# Fitting a nanobody to a plasmid stabilization protein

How do you hold on to a surface that is both charged and greasy? On this plasmid stabilization protein from Bacillota, helices rich in lysine and arginine lie beside a strand bearing hydrophobic side chains. Burying the hydrophobic groups can pay, but burying a charge without a partner is costly.

Here is the target: MKMEYEIIFSPRARKDFKKIDRETKTKVKEALKGILAVPPKGDIKKLKGFQGRFRLRVGYWRILYSLDRKIGELIVLEILPRKDAYK

And here is the starting nanobody: QVQLQESGGGLVQAGGSLRLSCAASGGTDDIFIMGWFRQAPGKEREFVAASFWITGSTYYADSVRGRFTISRDNAKNTVYLEMNSLKPEDTAVYYCAAADPGPRRVWLPGSYDFWGQGTQVTVSS

The two are predicted to dock like this:
Amino acid sequence: MKMEYEIIFSPRARKDFKKIDRETKTKVKEALKGILAVPPKGDIKKLKGFQGRFRLRVGYWRILYSLDRKIGELIVLEILPRKDAYK
Amino acid sequence: QVQLQESGGGLVQAGGSLRLSCAASGGTDDIFIMGWFRQAPGKEREFVAASFWITGSTYYADSVRGRFTISRDNAKNTVYLEMNSLKPEDTAVYYCAAADPGPRRVWLPGSYDFWGQGTQVTVSS
């Protein structure tokens, strides 16, 4: 059974997406497709403190998103590099 | 950067059919939404149809539901608008538009980052 979601980027996430390179954009798109699969695929962690908020790791990058099953929306909140001391 | 090229416009009799194409090139990895808008003389640009690339979801203006079909060919980075049962009020310049992932309001021209030059569709009585 396939869940239908609209993927929405917050203003912050839209800015983040525009700044990342072409190869990373492709990886982000593919990763977002994975979290909409049944069952969801990817390096996903549920974040405490807010219901329906998650982090998806994509290589060097983290995607913060929220999922609202009632209205069928997946909202990408931020796309951030890992907090790596070297970078 | 992203370039959009429409084709397929022309003159057609009422009740006829026409298929518009919009080929996207350059940086197409930025595109999550492609859609069609139209503008008749003296009127504001209005939403016609849109398609989301990841989900496959489609949206239509009420005035064209059941008559127009938006579809895509991912291999060619091309979106199509198949227009059937055309009426004189469908006469307009049709614009292809594309956006990176953006707000929920796909019916607003401001939601789109890239635009084609437009192709004229004229429906005669």

All the structures we will see were computed, as was every verdict on binding; nothing was measured. Numbering runs sequentially along each chain, without an antibody scheme. Each step modified the parent sequence, meaning the best design so far. At the outset, that design had no reliable placement on the target.

## The CDR1 and CDR3 loops

In this binder, D29L and F32P, both in CDR1, reduced predicted binding. They removed a negative charge and replaced an aromatic ring with a backbone-constraining proline. Neither version docked convincingly, so contacts could not tell us why.

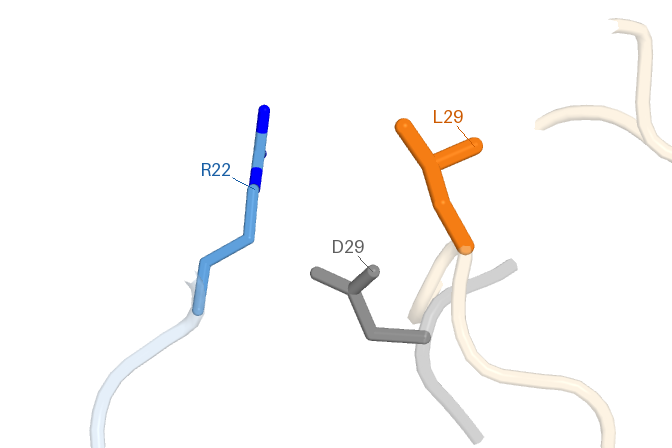
D29L near target R22, with the old binder overlaid on the new pose; close-ups show old side chains in gray, new ones in orange and target residues in blue. Throughout, dashed lines are the polar contacts of just the one model drawn; a bond that most other predictions lack is treated as absent in the text.

Next came D30S in CDR1, with P101N and G102W in CDR3. The predicted outcome was a loss of affinity. An acid was gone and a bulky ring stood in place of a flexible glycine, but the binding position remained uncertain.

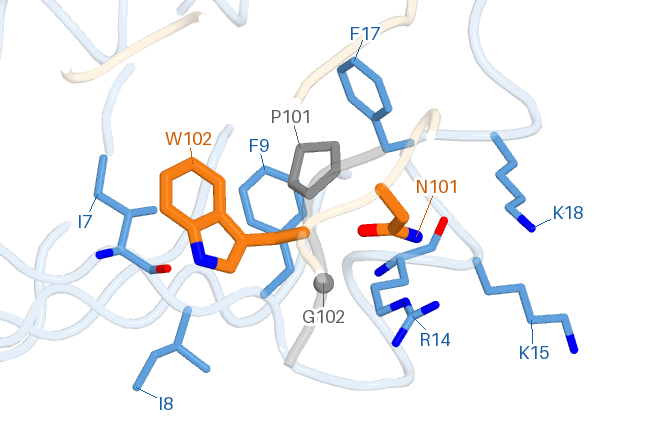
G102W and P101N, with target residues including F9, R14 and F17.

After F32W, D100N and R104Y, predicted affinity was reduced. This enlarged the CDR1 ring and neutralized two CDR3 charges, again without yielding a pose we could interpret.

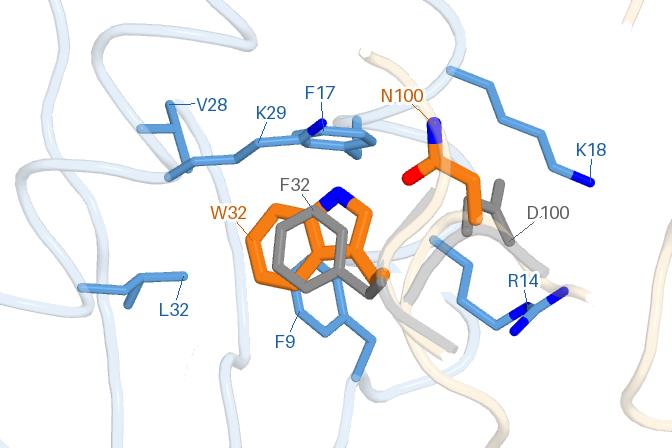
F32W and D100N, with target residues including F9, R14, F17 and K29.

When T28V, D29Y and D30S were modeled, the complex was destabilized. CDR1 lost both its acids, plausibly a poor trade against a basic surface, though no dependable contacts backed that reading.

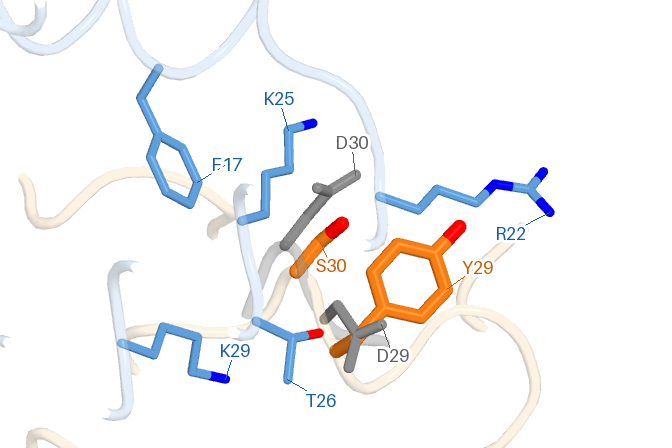
D29Y and D30S beside target F17, R22, K25, T26 and K29.

Introducing P101W and G102Y was predicted to lower binding. Two large aromatics offered CDR3 more surface to bury, yet the nanobody found no definite seat.

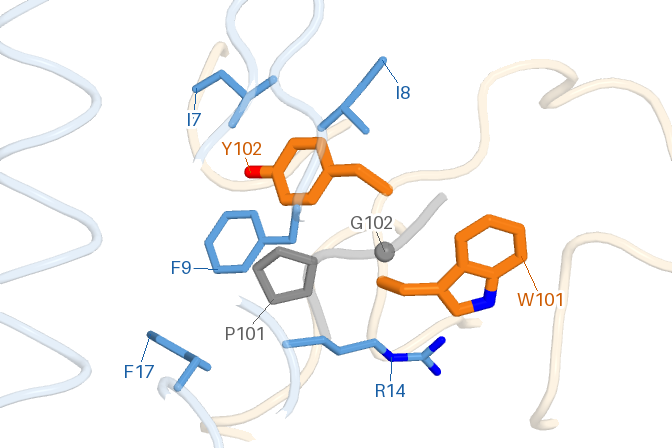
G102Y and P101W beside target I7, I8, F9, R14 and F17.

## CDR1, CDR2 and the helical face

So what of D29R, F52V and S111R, one change in each loop? Against the parent sequence, still the original, the variant was expected to bind more weakly. Extra arginines might be repelled by this face, but the placement was too uncertain to say.

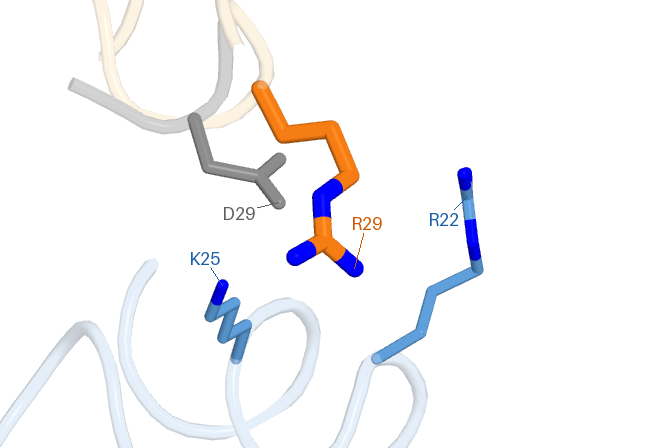
D29R near target R22 and K25, with the old binder overlaid on the new pose.

In CDR1 and CDR2, D29E and F52N boosted predicted binding, and both were carried forward. Now we had a credible pose. Binder E29 lay against target R22 and K25, formed a salt bridge with R22, and made a backbone hydrogen bond to target K29. Binder N52 only grazed target E6. Glutamate reaches one carbon farther than aspartate, which may have helped, although shedding the phenylalanine could also have mattered.

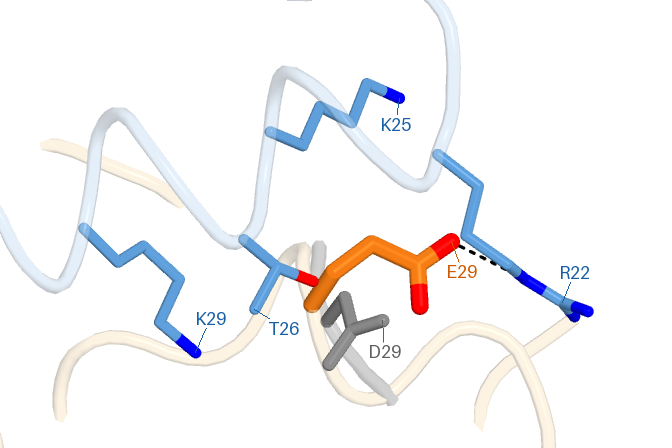
D29E beside target R22, K25, T26 and K29.

## CDR2 and the strand

For T28S and T55I, the prediction was a loss of affinity. In the parent sequence, T28 had brushed target K29 and T55 had rested on target I7. Isoleucine might seem a natural partner for I7, but with these two changes the pose became unreliable.

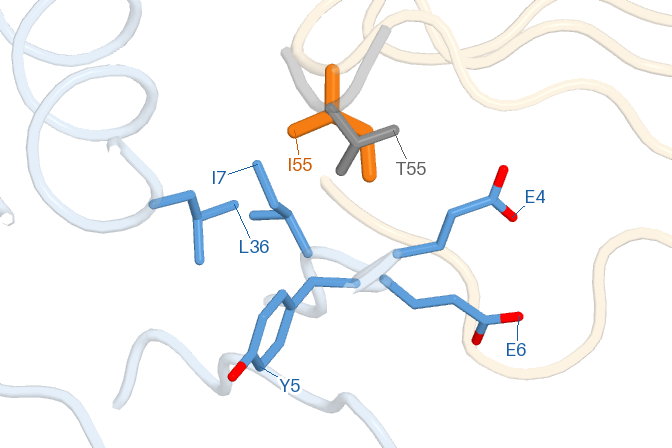
T55I beside target E4, Y5, E6, I7 and L36.

After N52S, T55I and S57L, all in CDR2, predicted affinity was about unchanged, so the parent sequence stayed. Positions 52 and 55 lost their hold on target E6 and I7, and position 57 traded a hydrogen bond to target E4 for glancing contacts. Binder I54 left target I7 and L32, and binder F32 also left L32. Meanwhile, binder W53 settled onto both of those residues and hydrogen-bonded to the backbone of target K29, which apparently compensated.

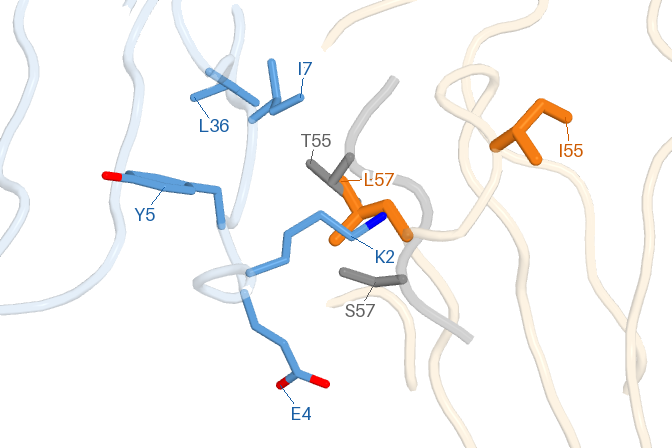
S57L and T55I beside target K2, E4, Y5, I7 and L36.

## Charged residues across the site

When E29D and I31T were modeled, the complex was destabilized. Both parent residues had made backbone hydrogen bonds to target K29, and E29 had paired with R22. The variant could no longer be placed with confidence. That fitted a need for glutamate's reach, but the polar threonine could equally have disturbed the loop.

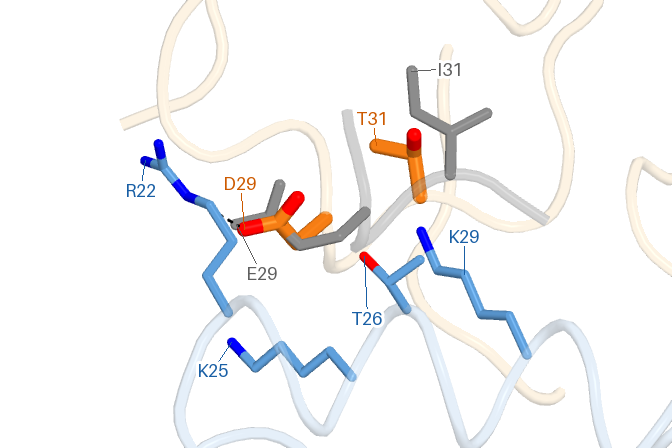
E29D and I31T beside target R22, K25, T26 and K29.

Introducing G27E, W53D and R104H was predicted to raise binding, and this became the parent sequence. Binder E27 lightly touched target R22, where glycine had made no lasting contact, and neighboring G26 gained a backbone hydrogen bond to that arginine. D53 skimmed target K29 and K33; the tryptophan had skimmed only K33. H104 kept the arginine's packing on target I8 and added packing and a hydrogen bond with E6. Binder F32 lost contact with target L32. Together the changes made the binder more negative, which probably suited this basic site.

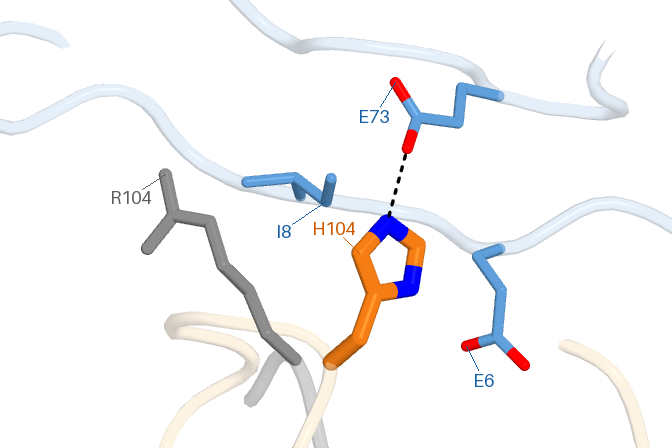
R104H beside target E6, I8 and E73.

## Around the target's phenylalanines

Compared with that parent sequence, the variant with F32L and G110S was expected to bind more weakly. Binder F32 had nestled against target F9, F17 and K29, whereas the smaller leucine held no consistent contact. Position 110 stayed clear of the target either way, so lost packing was a plausible cause in this background.

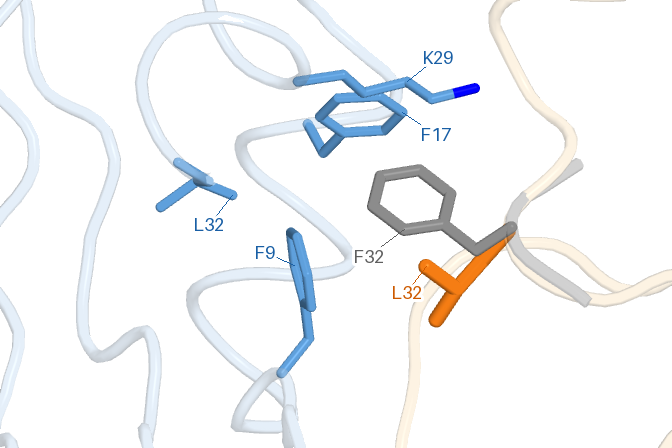
F32L beside target F9, F17, K29 and L32.

In CDR1, T28P, D30Y and F32L sharply reduced predicted binding. The parent sequence had a light touch from T28 on target R22 and K29, a salt bridge from D30 to target K25, and the packing of F32. With all three replaced, no trustworthy pose remained.

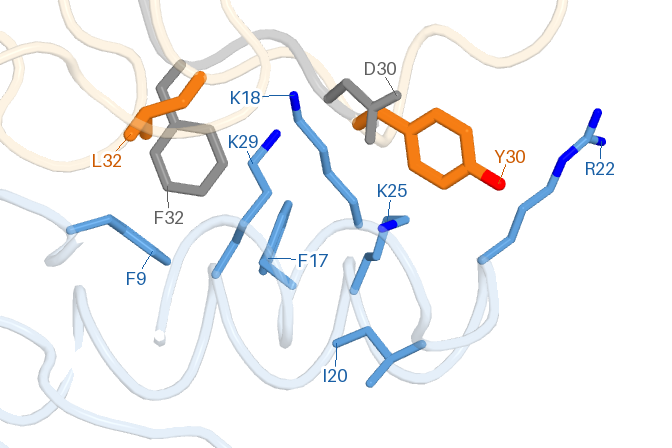
F32L and D30Y, with target residues including F9, F17, K25 and K29.

Then came D30Y and F32L alone. The predicted outcome was a large loss of affinity, again without a settled pose. The proline was therefore not needed for the collapse; giving up the salt bridge and the ring together may have been enough.

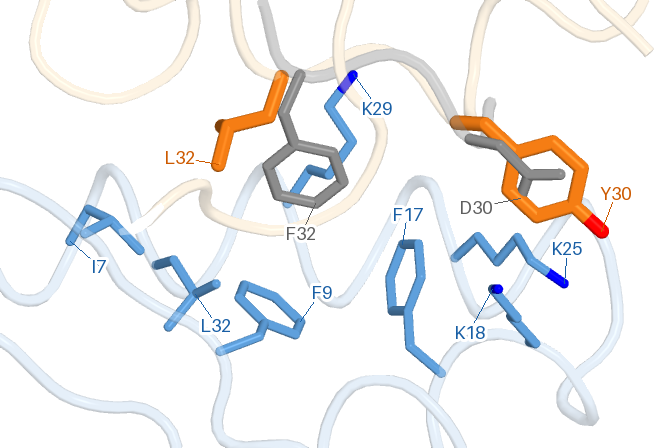
D30Y and F32L, with target residues including F9, F17, K18 and K25.

After D30Y, D100G and P103G, predicted affinity improved, and all three were kept. Binder Y30 exchanged the salt bridge to target K25 for packing on target F17, while binder E27 leaned more fully on R22. In CDR3, D100 gave up its salt bridge to target R14 and P103 its faint contact there; neither glycine engaged the target. Exposed salt bridges can be worth little, and a more flexible CDR3 may have let the tyrosine settle in.

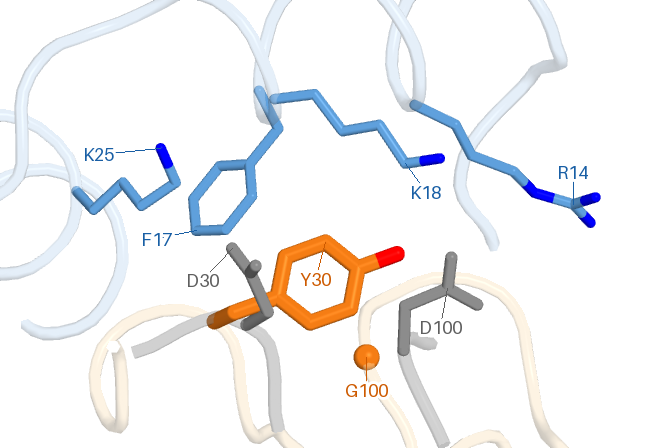
D30Y and D100G beside target R14, F17, K18 and K25.

When T28P and F32L were modeled on this parent sequence, the complex was stabilized, and both were retained. P28 grazed target R22 and K29 as threonine had. Binder L32 kept the phenylalanine's contacts with target F9, F17 and K29, though not with target L32. Binder Y30 gained packing on K25, T55 reached target Y5, and I54 shifted from target K29 to F9.

Notice that this sequence differed from the much poorer T28P, D30Y, F32L variant only by D100G and P103G. The value of those CDR1 changes thus depended on CDR3, perhaps through how the loops fitted together.

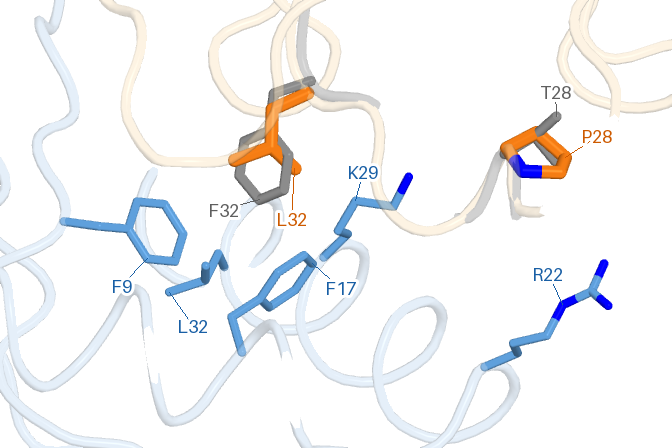
F32L and T28P beside target F9, F17, R22, K29 and L32.

## The whole interface

That design was the best overall, with a confidently modeled interface and far better predicted binding than the start: QVQLQESGGGLVQAGGSLRLSCAASGEPEYILIMGWFRQAPGKEREFVAASNDITGSTYYADSVRGRFTISRDNAKNTVYLEMNSLKPEDTAVYYCAAAGPGGHRVWLPGSYDFWGQGTQVTVSS

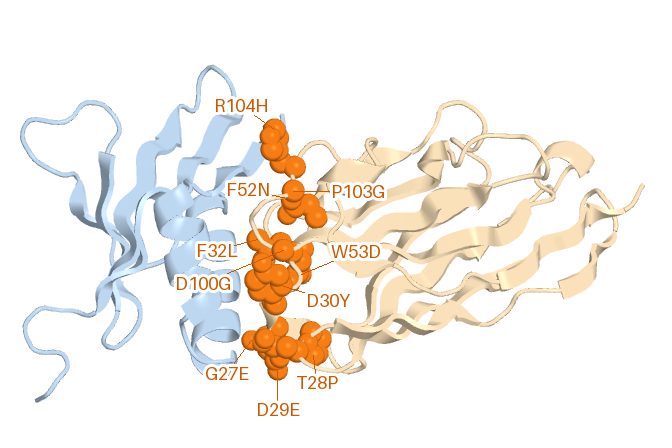
The final complex, with the target pale blue, the binder pale orange and side chains that differ from the start as orange spheres.

So what does this target want? The predictions favored acids facing its basic residues: binder E29 paired with R22, E27 with K25, and D53 with K29 and K33. Backbone hydrogen bonds linked binder G26 to R22, and binder E29 and I31 to K29.

For the hydrophobic patch, they favored aromatic Y30 against target F17 and the stems of K18 and K25, with nonpolar binder L32 and P101 on F9 and F17. Binder I54 covered target I7, F9, L32 and K33, and T55 rested on Y5 and I7. At the strand, H104 supplied a hydrogen bond to target E6.

The predictions disfavored variants that stripped the acid from binder position 29, added arginines, or put large aromatics at 101 and 102, though each involved several changes. They also warned against leucine at binder position 32 without the accompanying CDR3 glycines. On this surface, the favored side chain depended on the loops around it.